Engineer: The target is a bacterial type II toxin-antitoxin system HicB family antitoxin.

Target sequence: MDFYTTVLRKSGDYWVALCLENGLVGQGDTKDEAIRKLKEAIESFEEELEKDSDVYSAPISIKELHEFLTVEGKEPISEEYELRAVHA

Starting nanobody: EVQLLESGGGEVQPGGSLRLSCAASGFSFSFYAMSWYRQAPGKQREWVSTINSLGITKYAESVKGRFTISRDNAKNTLYLQMSSLRAEDTAVYYCAKGKRAYWFSGDDESSVDYWGQGTLVTVKP

Predicted structure:
Amino acid sequence: MDFYTTVLRKSGDYWVALCLENGLVGQGDTKDEAIRKLKEAIESFEEELEKDSDVYSAPISIKELHEFLTVEGKEPISEEYELRAVHA
Amino acid sequence: EVQLLESGGGEVQPGGSLRLSCAASGFSFSFYAMSWYRQAPGKQREWVSTINSLGITKYAESVKGRFTISRDNAKNTLYLQMSSLRAEDTAVYYCAKGKRAYWFSGDDESSVDYWGQGTLVTVKP
Repeated sequence: MDFYTTVLRKSGDYWVALCLENGLVGQGDTKDEAIRKLKEAIESFEEELEKDSDVYSAPISIKELHEFLTVEGKEPISEEYELRAVHA
Repeated sequence: EVQLLESGGGEVQPGGSLRLSCAASGFSFSFYAMSWYRQAPGKQREWVSTINSLGITKYAESVKGRFTISRDNAKNTLYLQMSSLRAEDTAVYYCAKGKRAYWFSGDDESSVDYWGQGTLVTVKP
């Protein structure tokens, strides 16, 4: 079982969880729900990888992380983000 | 085999509206970010808009407030609603499939996995 490096931030009324190792995301009303959705996405992704080894799975770049942290910002974004190790 | 088939292009008067569609097949549509790009004659292809798998949207400054990107995951279809059209919007519009499920780099073609063949939009005086 692997641990994934996950960054969570708020997006409007929702939490969004981003997995740094593969770029997959989960969204939920709470942090825990966003993580649960992310785990579901990871499971679905692993199934696709077994069928098609060409599925893009590279870790996210610093540029992509910056976009995740700022994508909705016409206003200053809170500097409070959460980093988690997620077992999946 | 990934296929992206654009439609809805045509001629329109300034100030008019058009809705472009992109029928997608051969991949798990709801999993990926999708984008529109456009290329005017003699110019480089430019990014127009992106919608990610969560429904979060991003727009080029030149179209913000006039264009709306949307997707219908049940129909595997991407849309671009264009309004308040101007002569500068004349271009071939391309549907683009992103490499990642969550991707917002709209001005970097290196993030694009597959392109459609394009649909022409002409705004006449």

All structures and outcomes here are computed, not measured.

The first variant combines R100F and F104Y. Binder R100 touches target Y56 and I60, hydrogen-bonds to the A58 and P59 backbone, and salt-bridges E64; binder F104 grazes target E67. Does predicted binding drop?

Analyst: Yes, it drops, and no reliable binding pose emerges. Phenylalanine cannot make arginine's polar bonds, a plausible cause, but either mutation could be responsible.

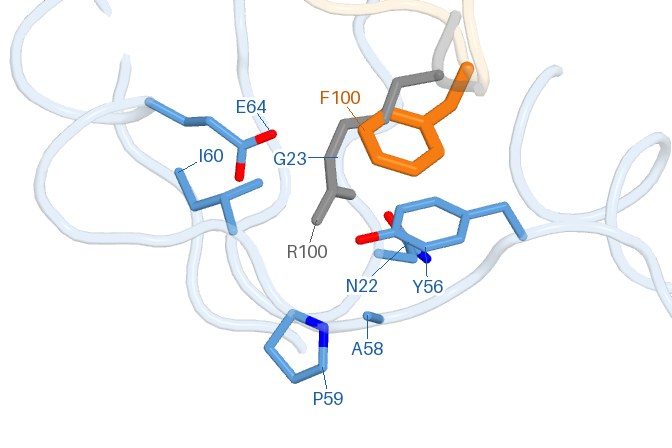
R100F overlaid on the earlier pose near target Y56 and E64, with the old side chain gray, the new orange and target residues blue. Each close-up shows one of several predicted models, with close polar atoms joined by dashes; the text counts only contacts that most of the models share.

Engineer: Next, L54M accompanies R100V. Binder L54, in CDR2, rests against target V16, V25 and Q27. Is this a better binder than the starting design?

Analyst: No, it is predicted to be poorer, again with uncertain placement. Losing arginine may explain both results, though L54M's share is unknown. The start remains the working design.

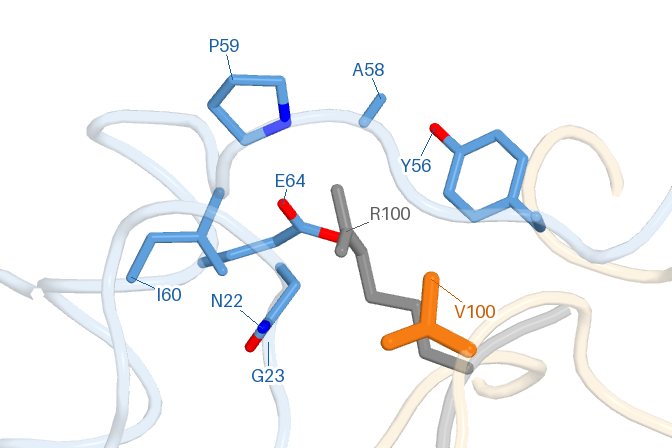
R100V overlaid on the earlier pose near target Y56, P59 and E64.

Engineer: Could F104M alone, replacing the CDR3 ring that grazes target E67, weaken the interaction?

Analyst: Unlikely; it is predicted to strengthen it, and is kept. M104 makes no lasting target contact, but binder W103 gains contact with target I60 and E67 and a hydrogen bond to E64's backbone. Flexible methionine may let its neighbor settle in.

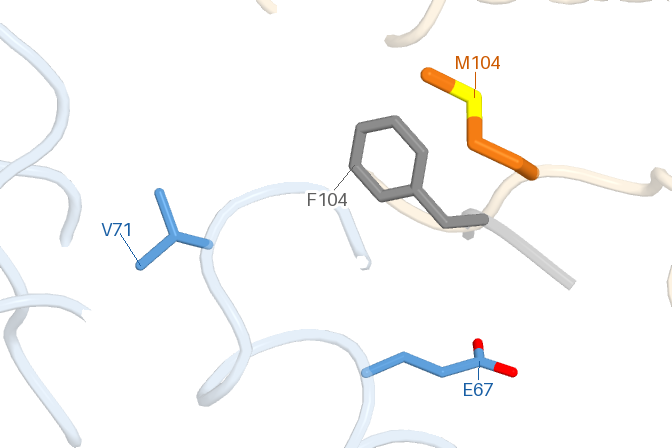
F104M near target E67 and V71.

Engineer: Binder S28, in CDR1, hydrogen-bonds to target E48 through both backbone and side chain. In which direction does S28R push binding?

Analyst: Downward, in the prediction. Arginine touches and hydrogen-bonds to target S44 and salt-bridges E47, but the E48 bonds vanish, as does binder W103's bond to target E64. The new charge pair apparently cannot compensate.

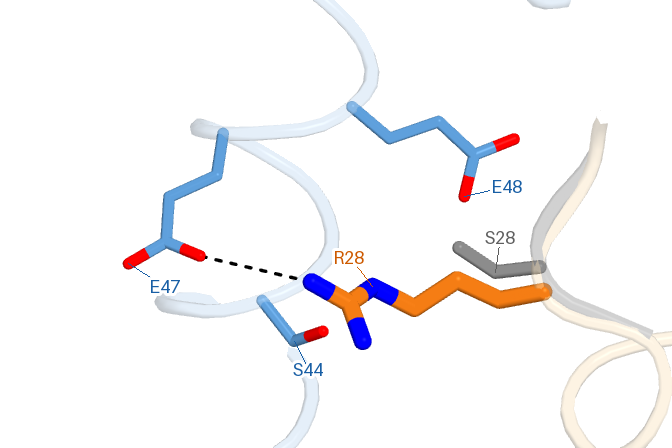
S28R near target S44, E47 and E48.

Engineer: Binder F31 lies against S44 and F45 on a target helix. Is F31L likely to make the binder stickier?

Analyst: Yes, it is predicted to be much stickier, and joins the working design. Leucine keeps those contacts and adds target A41. Its smaller, branched side chain probably fits the helix surface better than a flat ring.

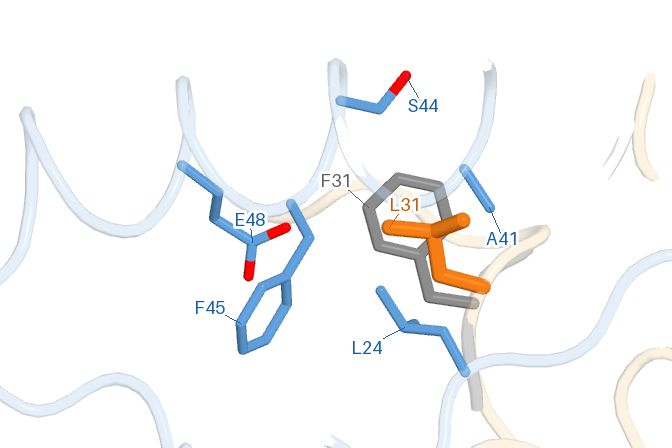
F31L near target A41, S44 and F45.

Engineer: Binder R100 now hydrogen-bonds to the target backbone at N22, A58 and P59, touches Y56 and I60, and salt-bridges E64. Say what R100V alone does to the interaction.

Analyst: It greatly loosens the predicted interaction, leaving no dependable pose. Short, nonpolar valine presumably cannot replace that polar network.

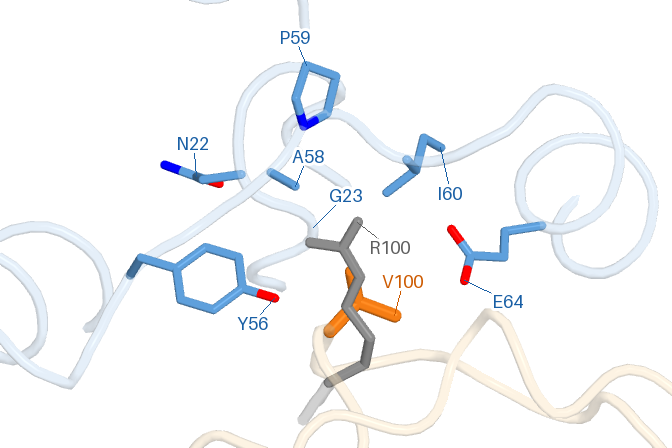
R100V near target N22, A58, P59 and E64.

Engineer: Judge R100Q, which offers the same partners a polar amide: does binding drop?

Analyst: Yes, computed binding drops sharply. Glutamine retains only target Y56, while binder Y32 loses its packing against target E48, and binder W103 against target L18. Polarity without arginine's charge and reach seems insufficient.

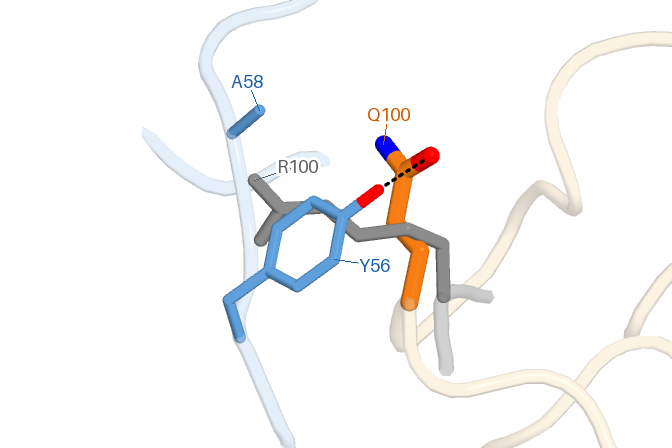
R100Q near target Y56 and A58, with the old binder overlaid on the new pose.

Engineer: Does R100S, putting a small hydroxyl in that network, make a better binder than the working design?

Analyst: No, a far poorer one by prediction, with no trustworthy pose. Uncharged serine is probably too short to reach arginine's partners.

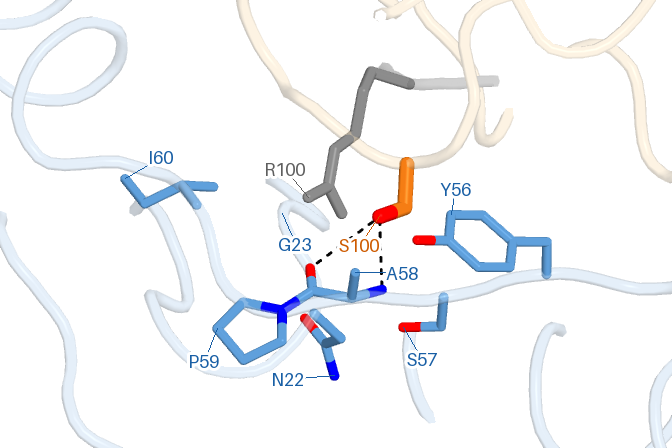
R100S near target N22, Y56 and P59.

Engineer: Binder S53 only brushes target V25. Could S53G weaken the interaction?

Analyst: Yes, it is expected to weaken it greatly. Glycine has no stable target contact, but so small a loss does not explain the result. Extra CDR2 flexibility is one possibility.

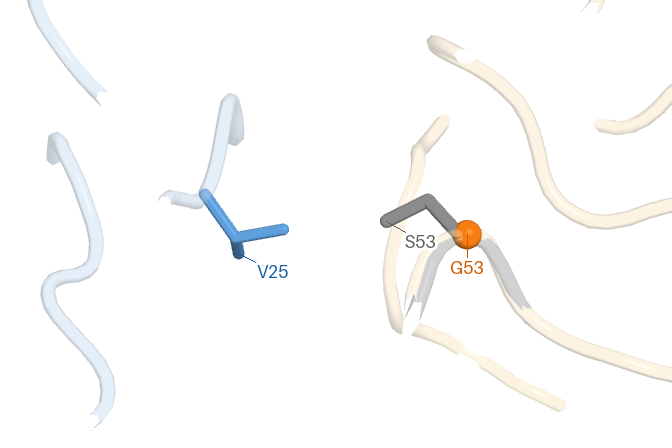
S53G beside target V25.

Engineer: Binder Y32 leans against target E48 and hydrogen-bonds to it. Which way does Y32H push binding?

Analyst: Steeply downward, as modelled. Histidine keeps the hydrogen bond but loses the packing, and binder W103 no longer nestles against target L18 and E64. Tyrosine's larger ring may help seat the whole binder.

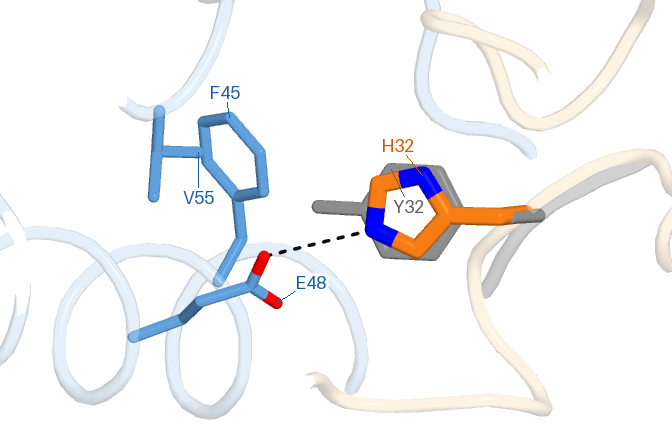
Y32H near target F45, E48 and V55.

Engineer: Binder K58 has no persistent target contact, while binder Y102 hydrogen-bonds to target R9 and touches V25 and F68. Are K58H and Y102A together likely to make the binder stickier?

Analyst: Yes, the prediction is stickier, and both carry forward. H58 hydrogen-bonds to target E67, and A102 just skims target G23 and L24. Binder Y32 gains target F45 and V55, and binder S28 settles against target E48. Meanwhile, binder L54 loses target V16 and Q27, and binder R100 loses target N22. The binder seems to reseat itself, but neither mutation can be credited alone.

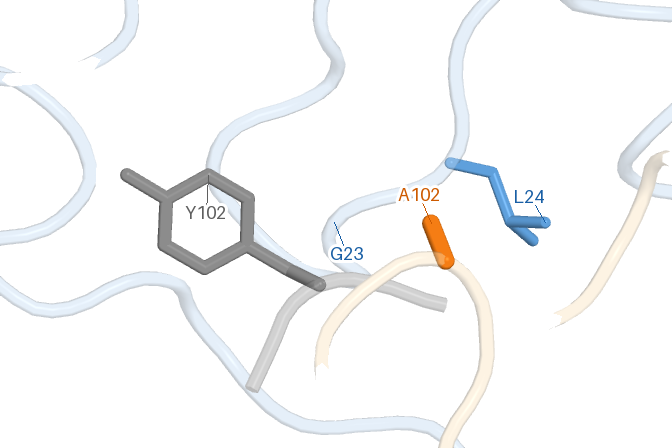
Y102A near target G23 and L24, with the old binder overlaid on the new pose.

Engineer: Binder W103 now sits among target L18, G23, I60 and E64, hydrogen-bonding to G23's backbone. Say what W103Y does.

Analyst: It markedly loosens the modelled interaction. Tyrosine keeps only target I60 and E64, and binder Y32 loses packing against target F45 and E48. The smaller ring apparently cannot span this site or reproduce the indole's hydrogen bond.

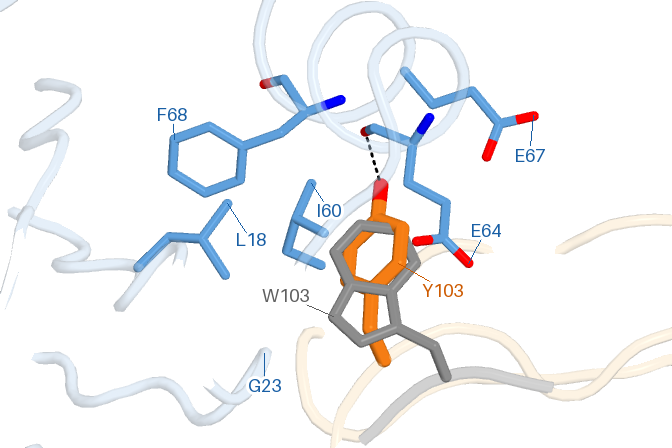
W103Y near target L18, G23, I60 and E64.

Engineer: Binder R100 currently touches target Y56, bonds to P59's backbone and salt-bridges E64. Judge R100N: does binding drop?

Analyst: Yes, predicted binding drops steeply. Asparagine retains only target Y56, and binder Y32, A101 and W103 lose interactions too. A short, neutral side chain probably leaves CDR3 poorly anchored.

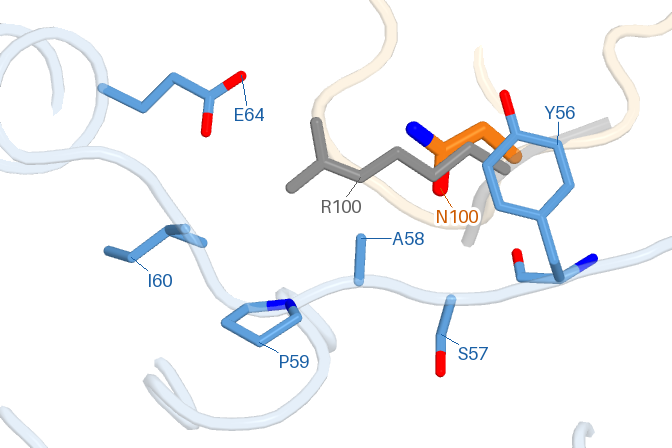
R100N near target Y56, P59 and E64.

Engineer: Binder S28 touches and hydrogen-bonds to target E48; binder L31 meets target A41, S44 and F45. Is S28Y with the reversion L31F a better binder than the working design?

Analyst: No, it is computed to be poorer. Y28 touches target E48 without the hydrogen bond, while F31 keeps leucine's partners and adds E48. Binder R100 also regains target A58, so added contacts guarantee nothing. The lost bond and the bulkier residue at 31 may both contribute.

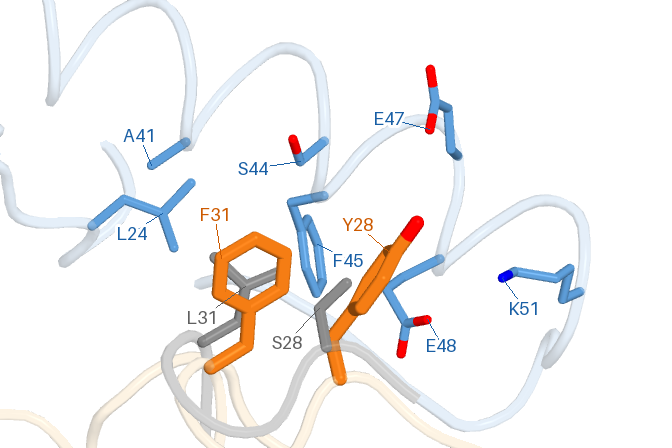
L31F and S28Y near target A41, S44, F45 and E48.

Engineer: Could W103K, replacing the ring between target L18, G23, I60 and E64 with a positive charge, weaken the interaction?

Analyst: Yes, a large weakening is predicted. Lysine touches target E64 and salt-bridges E67 but loses L18, G23 and I60; binder R100 also loses its bond to target P59. Charge pairing seems a poor substitute for filling this partly hydrophobic site.

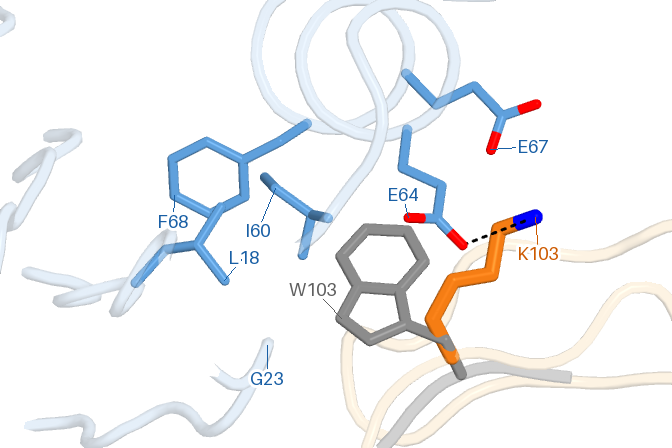
W103K near target L18, I60, E64 and E67.

Engineer: Binder I56 rests against target E67. In which direction does I56S push binding when paired with W103Y at that same tryptophan site?

Analyst: Far downward, by prediction. S56 has no lasting target contact, and binder H58 loses its bond to target E67. Y103 touches target E64 and E67 and bonds to F68's backbone, leaving L18, G23 and I60. Since W103Y is costly alone, I56S's effect is unclear.

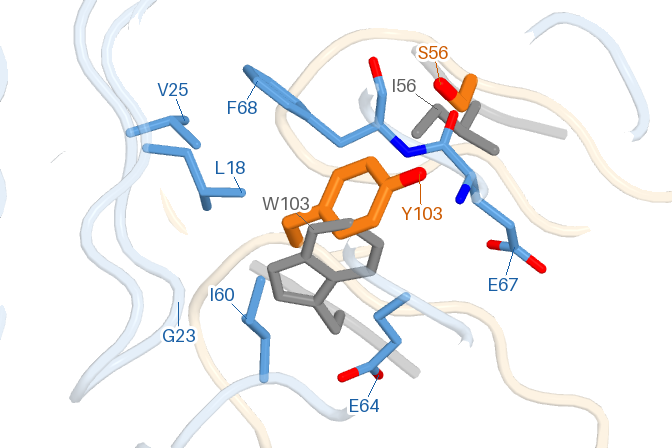
W103Y and I56S near target L18, E64, E67 and F68.

Engineer: Is S53F, enlarging the binder serine that brushes target V25, likely to make the binder stickier?

Analyst: No, it is expected to be far less sticky. The ring presses against target V25 and binder R100 regains target A58, but binder Y32 loses target F45. With glycine also disfavored, this position may need a small side chain that supports the loop without crowding it.

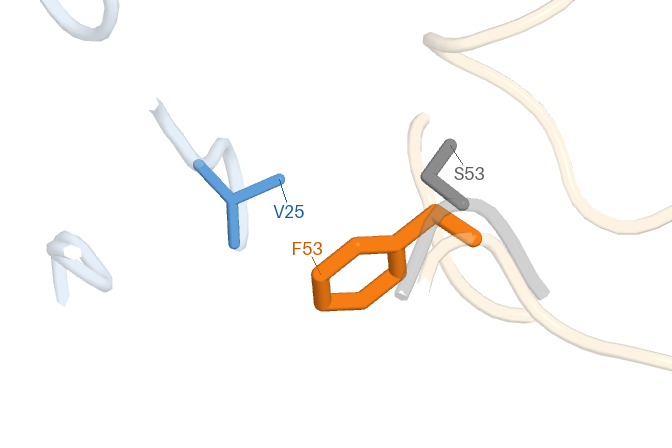
S53F beside target V25.

Engineer: Say what R100K does, keeping the positive charge where arginine meets target Y56, P59 and E64.

Analyst: It loosens the predicted interaction, though less than the neutral single mutations do. Lysine preserves the target Y56 contact and E64 salt bridge but loses the P59 backbone bond. Charge seems to do part of the job, with arginine's guanidinium adding hydrogen bonding.

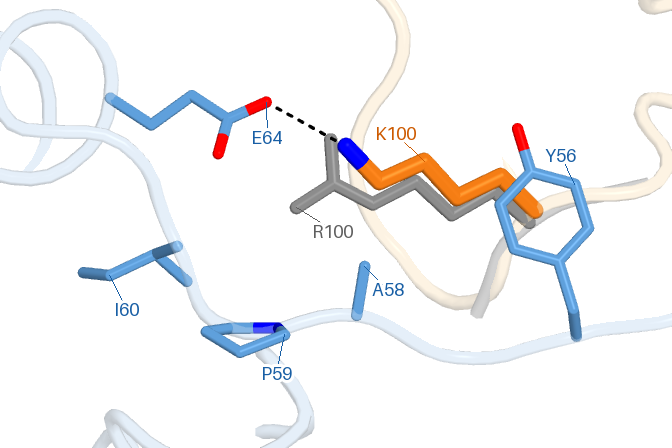
R100K near target Y56, P59 and E64.

Engineer: Binder Y32 touches target F45, E48 and V55 and bonds to E48; binder W103 fills its site by target L18 and G23. Judge Y32N with W103M: does binding drop?

Analyst: Yes, modelled binding falls heavily, and no reliable pose remains. Removing both rings probably strips away too much packing, though their shares cannot be separated.

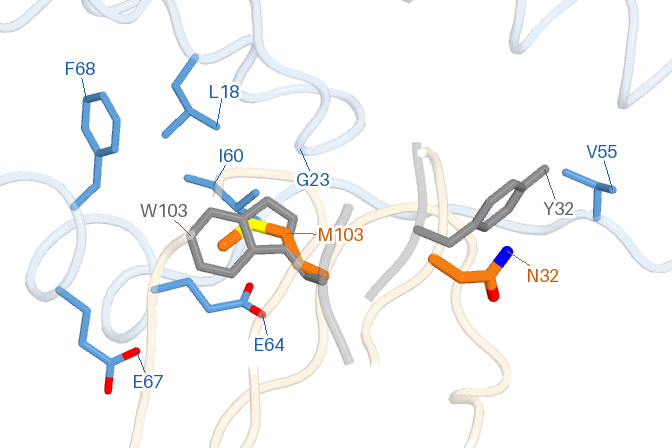
W103M and Y32N near target L18, G23, V55 and I60.

Engineer: Which design is best overall?

Analyst: The one carrying F31L, K58H, Y102A and F104M, which has a confident pose and is predicted to bind far better than the start.

Final sequence: EVQLLESGGGEVQPGGSLRLSCAASGFSFSLYAMSWYRQAPGKQREWVSTINSLGITHYAESVKGRFTISRDNAKNTLYLQMSSLRAEDTAVYYCAKGKRAAWMSGDDESSVDYWGQGTLVTVKP

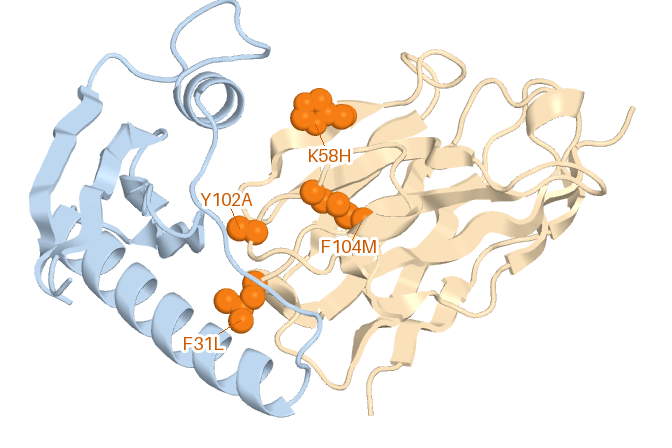
The final complex, with the target pale blue, the binder pale orange and side chains differing from the start as orange spheres.

Engineer: What does this target want from a binder?

Analyst: In CDR3, the predictions favor arginine at 100, linking target E64 and the P59 backbone, and tryptophan at 103, spanning target L18, G23, I60 and E64. Binder K99 and A101 add backbone hydrogen bonds to target Y56, though neither is varied.

In CDR1, they favor compact, hydrophobic leucine at 31 against the target helix, with serine at 28 and tyrosine at 32 hydrogen-bonding to target E48. In CDR2, small serine suits 53, while hydrophobic L54 and I56 cover target V25, E67 and F68. Methionine at 104 is favored, as are histidine at 58 and alanine at 102 as a pair.

The predictions argue against replacing binder R100, even with lysine, shrinking the rings at 32 or 103, putting glycine or phenylalanine at 53, or trading the existing contacts at 28 or 103 for a new salt bridge.